Interviewer: The target is a YgiT-type zinc finger domain-containing protein from Syntrophobacterales, possibly just one domain of it: MCFHQKVRCVCGKEEAYIFHKDNILPEEVVIEVFCPECSNRAEWNPEEMIRDGGWIIHYDMEIAEYFFKQKKISYRLTPEFIFDKEYCSWYGLSPHDIEENRRLSEEIAGIKHASLRDYYEAFRKRRIERVKELQKQGFRKAMDPH

The starting antibody Fv is: VH: EVQLVESGGGLVQPGGSLRLSCAASEFTISKYAMSWVRQAPGKGLEWVSVIFRRGGTFYADSVKGRFTISRDNSKNTLYLQMNSLRAEDTGVYYCARLDDFLMAYWGQGTLVTVSS VL: DIQMTQSPSSLSASVGDRVTITCQASQDNGVDVNWYQQKPGKAPKLLIFDDSKLQTGVPSRFSASGSGTDFTFTISSLQPEDIATYYCHQFHDYSETFGQGTRLEIK

Folding the sequences together gives this model.
């Protein structure tokens, strides 16, 4: 069981992890994603797409409306609403943060045996630095963790 | 004037396969979500499957893994590929066009009989 | 896994009678109920959607109401052309569910 999906960019070379808050929307709501290298290939449509840190998510708004109708949500449904309310957005962080967190965990694994305090402090410090870098790159999730 | 015409029904043995077709006229099939609904003899309606405009598909649990909904936009035709058929799949199969997620237009149905 | 149970399973009434059909959902998911009519040998026809809204061209003698798990469909003055089986219908998660149907006959 997984609360997120792995999605490849249309180029096949880049991957992203997309979070589906509370399973309200199914995986099928994501038609495709475009990595920063491929984002200029997208035929931009603000009615169906969200742009974040050079990445684009293309939503199936018909499927989104179908599932939101079942929940009797009366909001005007937009790509921004879906993304910003985390019903279908990056896994809390930017598309490559899951891999970065994995690499950090491996890099500092030895510290954990010596001091759990130092281990968590190293992790926290790297994450703060990473969030600042993502903010500079324009990732909206890095700017608004809630 | 919207018309939906199902075809491809018939007699088939358990474990066999059939492909149902639904020819659409007076509208472009790719611009609407489309569904299949079946009705066993003397029984009520049972939803089978839906395909949304951009190709997302969903299935009833009773047919998941055995049936595949699809369409050919060049022929303006919806399909239901039915594999591993069982006696319980016997019934009249209707296609329907969804307007605002409601099955507003229906075909006349095609009969599928699964028996040995 | 919502089940829709209609009552009665069949009903016989005279022209001009008020007819009431009920539909009970096994759980309250806050989801709207739709009503379909199927005349003998014909495909189903949408009559009422989103609990109480009449589809275009549907006579005003048809109405519906309800909330939670209990829904009611009414024909205020039965006409001969109303001979049909009536189904309630609801979306739920990745699927759609029909009630088992109520067969309506004219005496």
């Amino acid at each position: 069981m997984c609360f997120h999906q792995k999605v490849r960019c249309v180029c096949g070379k880049e991957e992203a992890y997309i979070f589906h808050k509370d399973n309200i929307l199914p995986e099928e709501v994501v038609i495709e994603v475009f990595c920063p290298e491929c984002s200029n290939r997208a035929e931009w449509n603000p009615e169906e797409m969200i742009r974040d840190g050079g990445w684009i998510i293309h939503y199936d708004m018909e499927i989104a409306e179908y599932f939101f109708k079942q929940k009797k949500i009366s909001y005007r449904l937009t790509p921004e609403f879906i993304f910003d309310k985390e019903y279908c957005s990056w896994y809390g962080l930017s598309p490559h943060d899951i891999e970065e967190n994995r690499r950090l965990s491996e890099e500092i694994a030895g510290i954990k045996h010596a001091s759990l305090r130092d281990y968590y402090e190293a992790f926290r410090k790297r994450r703060i630095e990473r969030v600042k870098e993502l903010q500079k790159q324009g990732f909206r999730k890095a700017m608004d963790p809630h | 004037e919207v018309q939906l015409v199902e075809s491809g029904g018939g007699l088939v043995q358990p474990g066999g396969s059939l492909r149902l077709s639904c020819a659409a006229s007076e509208f472009t099939i790719s611009k609407y979500a489309m569904s299949w609904v079946r009705q066993a003899p003397g029984k009520g309606l049972e939803w089978v499957s839906v395909i949304f405009r951009r190709g997302g598909t969903f299935y009833a649990d009773s047919v998941k893994g055995r049936f595949t909904i699809s369409r050919d936009n060049s022929k303006n035709t919806l399909y239901l590929q039915m594999n591993s058929l069982r006696a319980e799949d016997t019934g009249v199969y209707y296609c329907a066009r969804l307007d605002d997620f409601l099955m507003a237009y229906w075909g006349q149905g095609t009969l599928v009989t699964v028996s040995s | 896994d919502i089940q829709m149970t209609q009552s009665p399973s069949s009903l016989s009434a005279s022209v001009g009678d008020r007819v009431t059909i009920t539909c009970q959902a096994s759980q309250d998911n806050g989801v709207d109920v739709n009503w379909y009519q199927q005349k003998p040998g014909k495909a189903p026809k949408l009559l009422i959607f989103d609990d109480s809204k009449l589809q275009t061209g549907v006579p005003s003698r048809f109405s519906a109401s309800g909330s939670g798990t209990d829904f009611t469909f009414t024909i205020s003055s039965l006409q001969p052309e109303d001979i049909a089986t009536y189904y309630c219908h609801q979306f739920h998660d990745y699927s759609e569910t029909f009630g088992q149907g109520t067969r309506l006959e004219i005496k």

How does it sit?

Designer: Mostly along the target helix around E62 to Q70. H: and L: mark the binder's heavy and light chains, each numbered sequentially, and target residues have no prefix. H:F52, H:F58 and H:F101 cover a surface including I63, Y66 and F67, while light-chain aspartates pair with K69 and K72. The structures are computed, and every effect comes from a model's assessment of the interface, with nothing measured.

Interviewer: L:D32 in CDR-L1 forms a salt bridge with K72. Does L:D32K weaken or strengthen the grip?

Designer: It strengthens the predicted grip, and this variant becomes the incumbent. The lysine hydrogen-bonds to the K69 backbone, and its own backbone bonds to that of Q70. These contacts apparently outweigh losing the salt bridge and the L:G30 bond to K72.

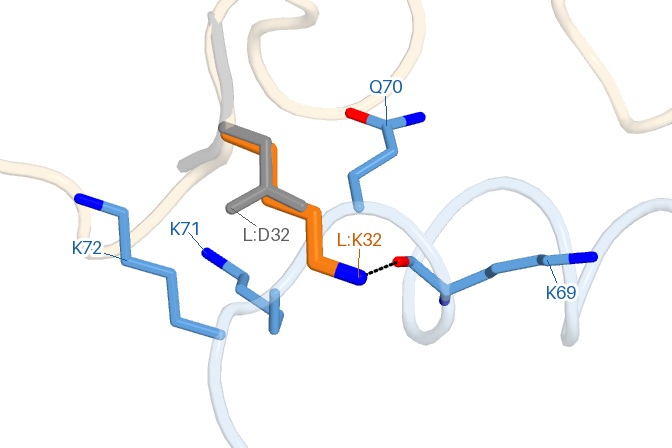
L:D32K beside K69, Q70 and K72, with the old side chain gray, the new one orange and target residues blue. Each close-up shows one of several predicted models, with close polar atoms joined by dashes; the text follows the consensus of the predictions, so the two can differ.

Interviewer: H:F58 in CDR-H2 rests against P26, E28 and I63, and L:G30 skims Q70 to K72. What do H:F58R and L:G30A do?

Designer: Decline, and a large one in predicted binding. The model cannot place the binder reliably. Arginine may suit that partly nonpolar patch poorly, but either change could be responsible.

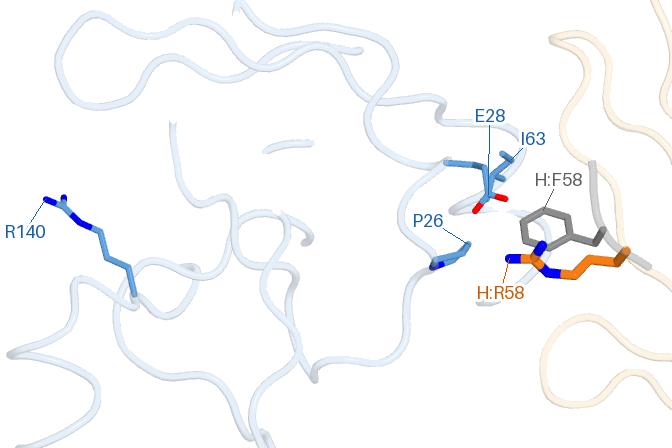
H:F58R with P26, E28 and I63.

Interviewer: H:R54 lies against I31 and D60 and pairs with E48. Would H:R54G be preferred?

Designer: No, the incumbent is predicted to bind far better. The variant has no dependable binding position. Glycine removes both reach and charge, and may loosen CDR-H2.

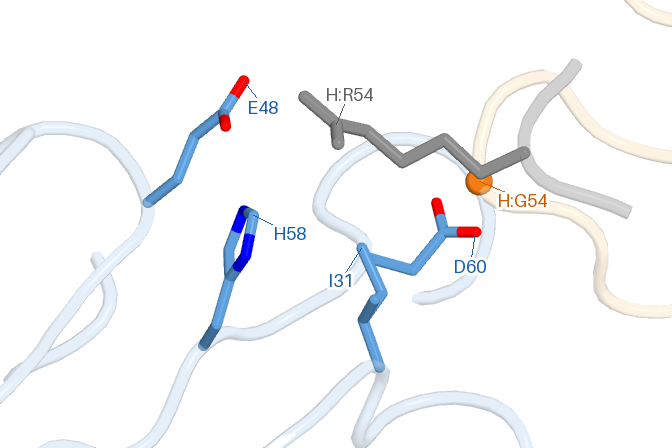
H:R54G with I31, E48 and D60.

Interviewer: H:F52 nestles among E62, I63 and Y66. Would H:F52Y hurt?

Designer: Yes, predicted binding falls sharply, and the placement becomes uncertain. Only a hydroxyl is added, so I suspect this site lacks room or a hydrogen-bond partner for it.

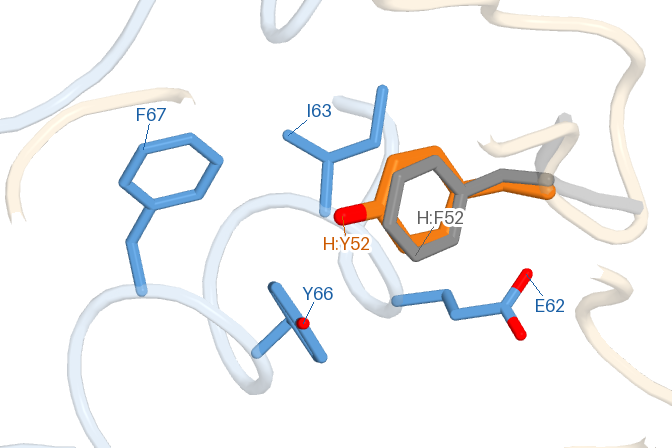
H:F52Y with E62, I63 and Y66.

Interviewer: Does H:F58N alone, replacing the ring against P26, E28 and I63, strengthen or weaken the grip?

Designer: It greatly weakens the modelled grip, leaving no trustworthy arrangement. A small polar amide probably cannot replace the ring's nonpolar cover.

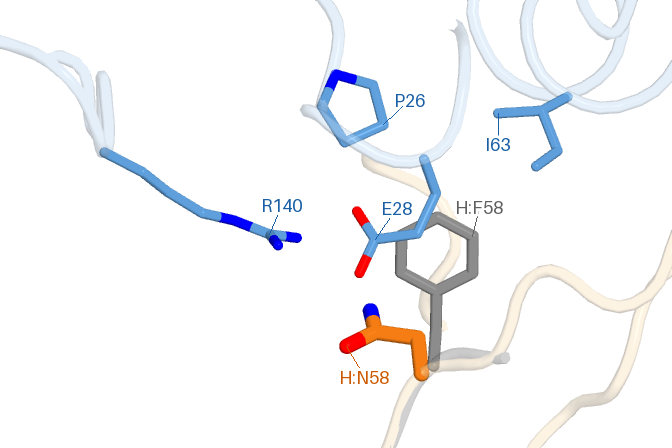
H:F58N laid onto the earlier design's pose, with P26, E28 and I63.

Interviewer: What is the consequence of replacing that ring by H:F58V, together with H:G56Y, where the glycine only grazes I63?

Designer: Essentially none in predicted binding, so the incumbent stays. H:Y56 covers P26, E28, I63 and F67, and H:V58 meets Y66. Other contacts shift, and H:R54 loses its E48 salt bridge. The tyrosine seems to take over the old ring's job.

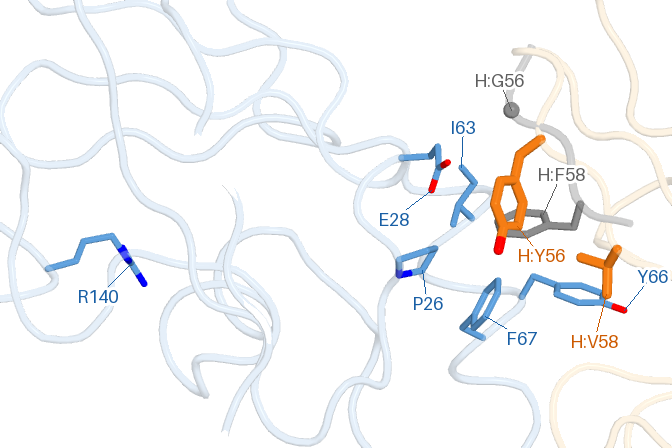
H:F58V and H:G56Y with P26, E28, I63, Y66 and F67.

Interviewer: L:K32 bonds to the backbone at K69 and Q70. Is L:K32G preferable?

Designer: No, the incumbent is expected to bind better. Glycine loses those bonds and just brushes K72, suggesting that lysine contributes more than the removal of aspartate.

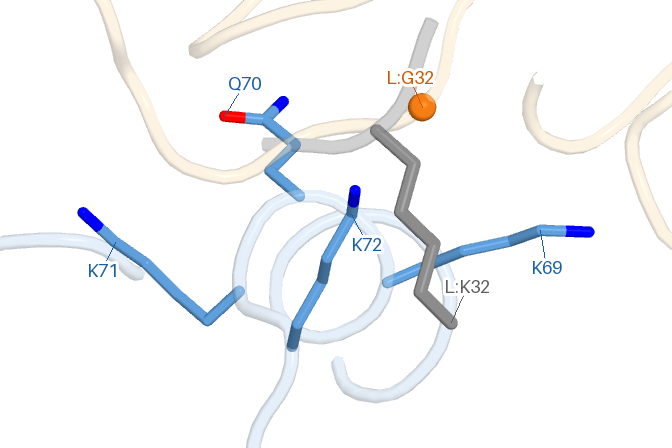
L:K32G with K69, Q70 and K72.

Interviewer: In CDR-L3, L:H92 lightly touches Q70, and L:D93 grazes Y66, F67 and Q70. Would L:H92Y with L:D93G hurt?

Designer: No, predicted binding improves, and both enter the incumbent. L:Y92 remains peripheral, while the L:G93 backbone bonds to Q70. Glycine may let the loop settle closer, though neither change is isolated.

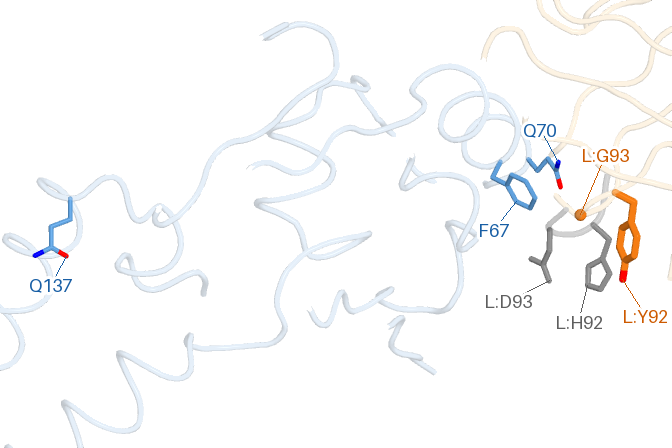
L:D93G and L:H92Y with F67 and Q70.

Interviewer: H:R53 holds E62 through packing, a backbone bond and a salt bridge, and L:D28 pairs with K72. Which way do H:R53Y and L:D28P move the grip?

Designer: They weaken it in the prediction. Tyrosine keeps the packing and backbone bond, while proline has no lasting target contact. Losing the salt bridges plausibly costs more than is gained nearby at H:R54 and L:K32.

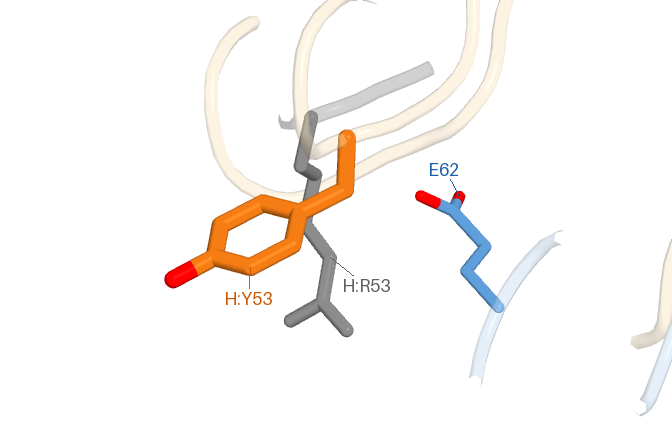
H:R53Y with E62.

Interviewer: H:F101 in CDR-H3 lies across E62, E65, Y66 and K69, and L:N29 skims Q70 to K72. Your verdict on H:F101R with L:N29F?

Designer: A steep predicted decline, with no credible docking. Arginine might be unwelcome beside Y66 and K69, or phenylalanine might crowd CDR-L1.

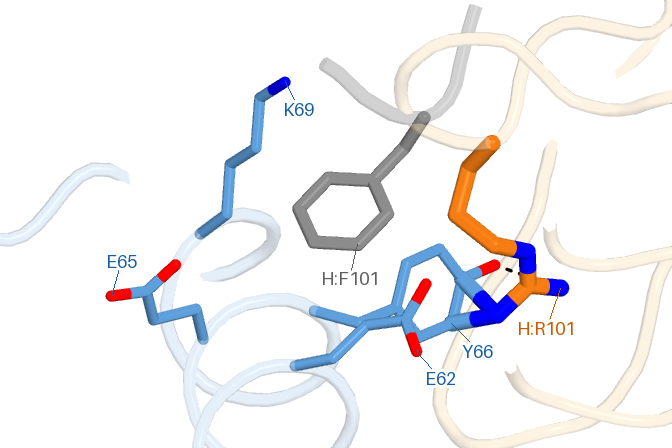
H:F101R with E62, E65, Y66 and K69.

Interviewer: H:R54 contacts I31 and E48, the H:D100 backbone bonds to K69, L:F91 meets Y66 and Q70, and L:Y94 meets P26 and F67. Would H:R54K, H:D100S, L:F91M and L:Y94K together be preferred?

Designer: Yes, this variant is predicted to bind better and becomes the incumbent. H:K54 and L:M91 preserve the old contacts, H:S100 only brushes K69, and L:K94 trades packing for a salt bridge with E28. L:K32 also gains backbone bonds at K69 and Q70 and leans on K72. The new charge pair may help, but the credit belongs to the set.

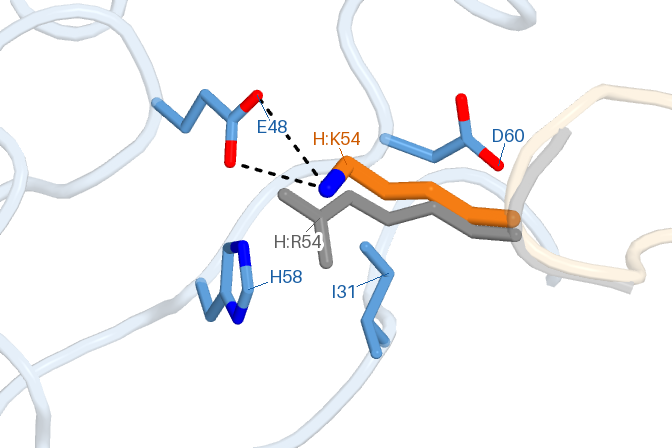
H:R54K with I31, E48 and D60.

Interviewer: L:Y92 is at the fringe of Q70 and K71. Would L:Y92K hurt?

Designer: No, modelled binding holds steady, and the incumbent stays. Lysine also just grazes Q70, so this side chain probably contributes little.

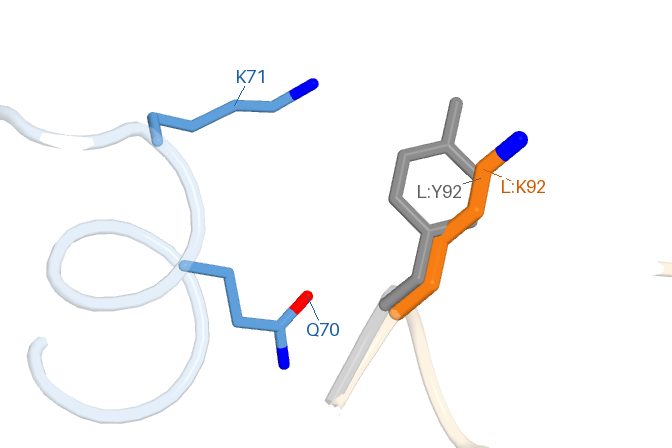
L:Y92K with Q70 and K71.

Interviewer: H:A33 brushes E62, and H:F58 now covers E28, I63, Y66 and F67. L:V31 rests on Q70, to which the L:G93 backbone bonds. Is the grip stronger or weaker with H:A33F, H:F58N, L:V31Y and L:G93R?

Designer: Much weaker, by prediction. H:F33 meets E62 and Y66, L:Y31 meets Q70 and K71, and L:R93 reaches D22 and I24. But H:N58 merely skims F67, and CDR-H2 loses contacts with E62 and I31. H:F58N is a likely contributor, given its earlier effect alone.

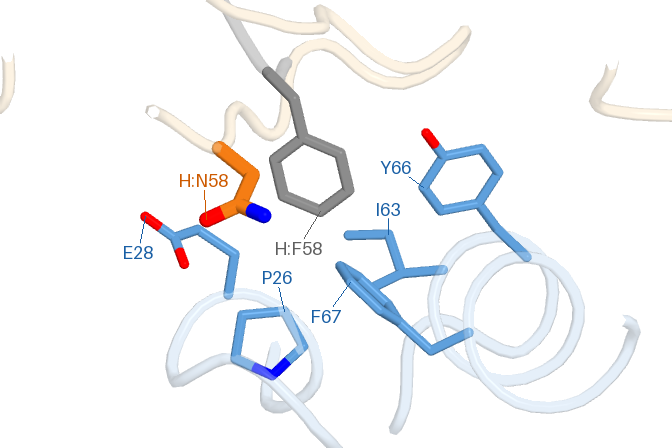
H:F58N with E28, I63, Y66 and F67.

Interviewer: L:M91 sits against Y66 and Q70. What follows from L:M91S?

Designer: No real difference in expected binding, so methionine stays. Serine keeps Q70 and loses Y66, suggesting that bulk here is optional.

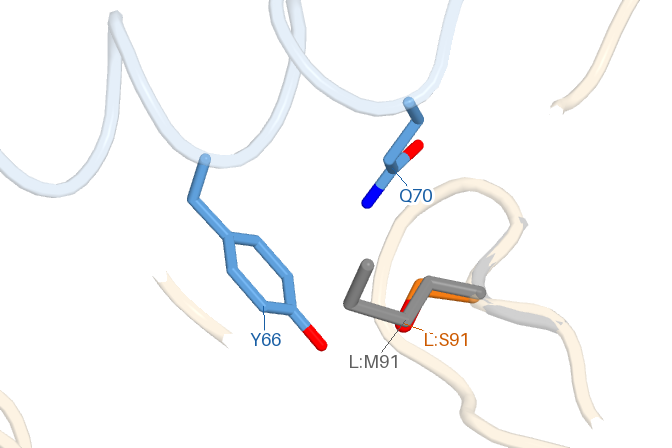
L:M91S with Y66 and Q70.

Interviewer: H:K54 lies on I31 and pairs with E48, and L:D51 in CDR-L2 pairs with K72. Is H:K54L with L:D51P preferable?

Designer: No, neither design is predicted to bind better, and the incumbent stays. Both salt bridges go, along with CDR-L1 bonds to the target backbone, although H:S100 gains a bond to K69. Leucine retains I31, so covering it may matter more than charge. The contacts don't fully explain why so much loss is tolerated.

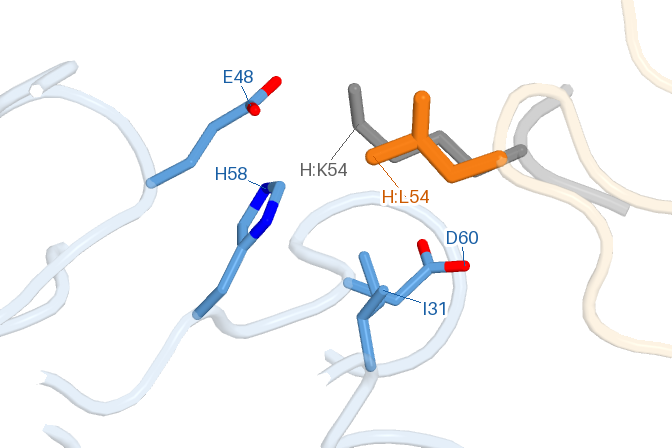
H:K54L with I31 and E48.

Interviewer: Would H:F101V hurt, replacing the ring across E62, E65, Y66 and K69?

Designer: No, predicted binding holds, without displacing the incumbent. Valine keeps all but E62, which the H:A33 backbone picks up, while H:L102 meets K69 and H:K54 meets D60. A smaller nonpolar residue seems sufficient when its neighbours adjust.

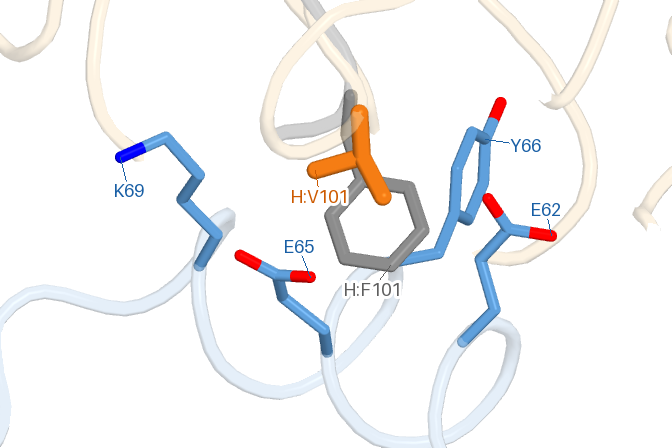
H:F101V with E62, E65, Y66 and K69.

Interviewer: H:F52 sits among E62, I63 and Y66, L:G30 bonds backbone to backbone with K72, L:D50 pairs with K69, and L:K94 with E28. Do H:F52Y, L:G30P, L:D50E and L:K94S strengthen or weaken the grip?

Designer: They weaken the predicted grip severely, and no reliable complex emerges. H:F52Y could account for that, as it does similar damage alone, so the other changes cannot be judged.

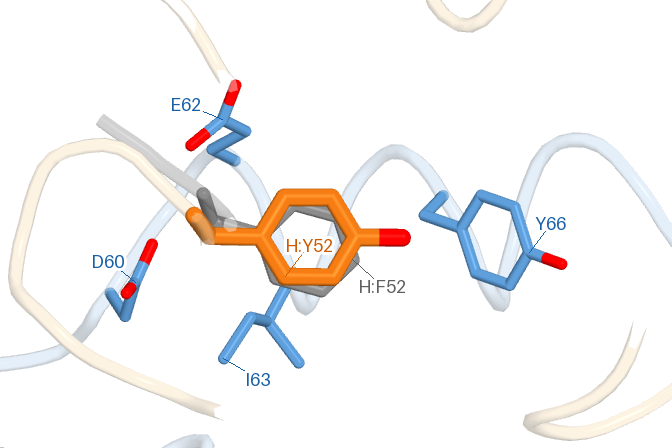
H:F52Y with E62, I63 and Y66.

Interviewer: Which design is best overall?

Designer: The one carrying H:R54K, H:D100S, L:D32K, L:F91M, L:H92Y, L:D93G and L:Y94K. It is predicted to bind far better than the start, with a confidently modelled interface. Its sequence is: VH: EVQLVESGGGLVQPGGSLRLSCAASEFTISKYAMSWVRQAPGKGLEWVSVIFRKGGTFYADSVKGRFTISRDNSKNTLYLQMNSLRAEDTGVYYCARLDSFLMAYWGQGTLVTVSS VL: DIQMTQSPSSLSASVGDRVTITCQASQDNGVKVNWYQQKPGKAPKLLIFDDSKLQTGVPSRFSASGSGTDFTFTISSLQPEDIATYYCHQMYGKSETFGQGTRLEIK

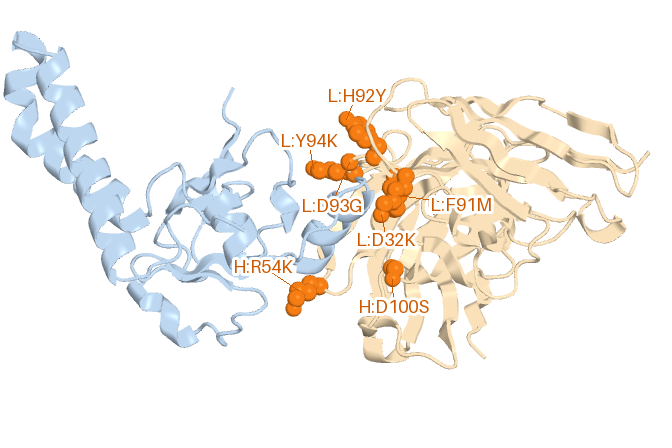
The whole final complex, with the target pale blue, the binder pale orange and side chains that differ from the start as orange spheres.

Interviewer: What does this target want from a binder?

Designer: The predictions favor nonpolar cover over I63, Y66 and F67: phenylalanine at H:52, an aromatic ring at H:58 or alternatively H:56, and phenylalanine or valine at H:101. H:54 needs a side chain that reaches I31, apparently with or without charge.

Around that core, they favor lysine at L:32 for the backbone at K69 and Q70. The best design also has H:R53 pairing with E62, L:K94 with E28, L:D50 with K69 and L:G93 bonding to Q70, though none is tested by a lone change. L:91 and L:92 are tolerant. The predictions argue against tyrosine at H:52, glycine at H:54 or L:32, and giving up the H:58 ring for a polar side chain.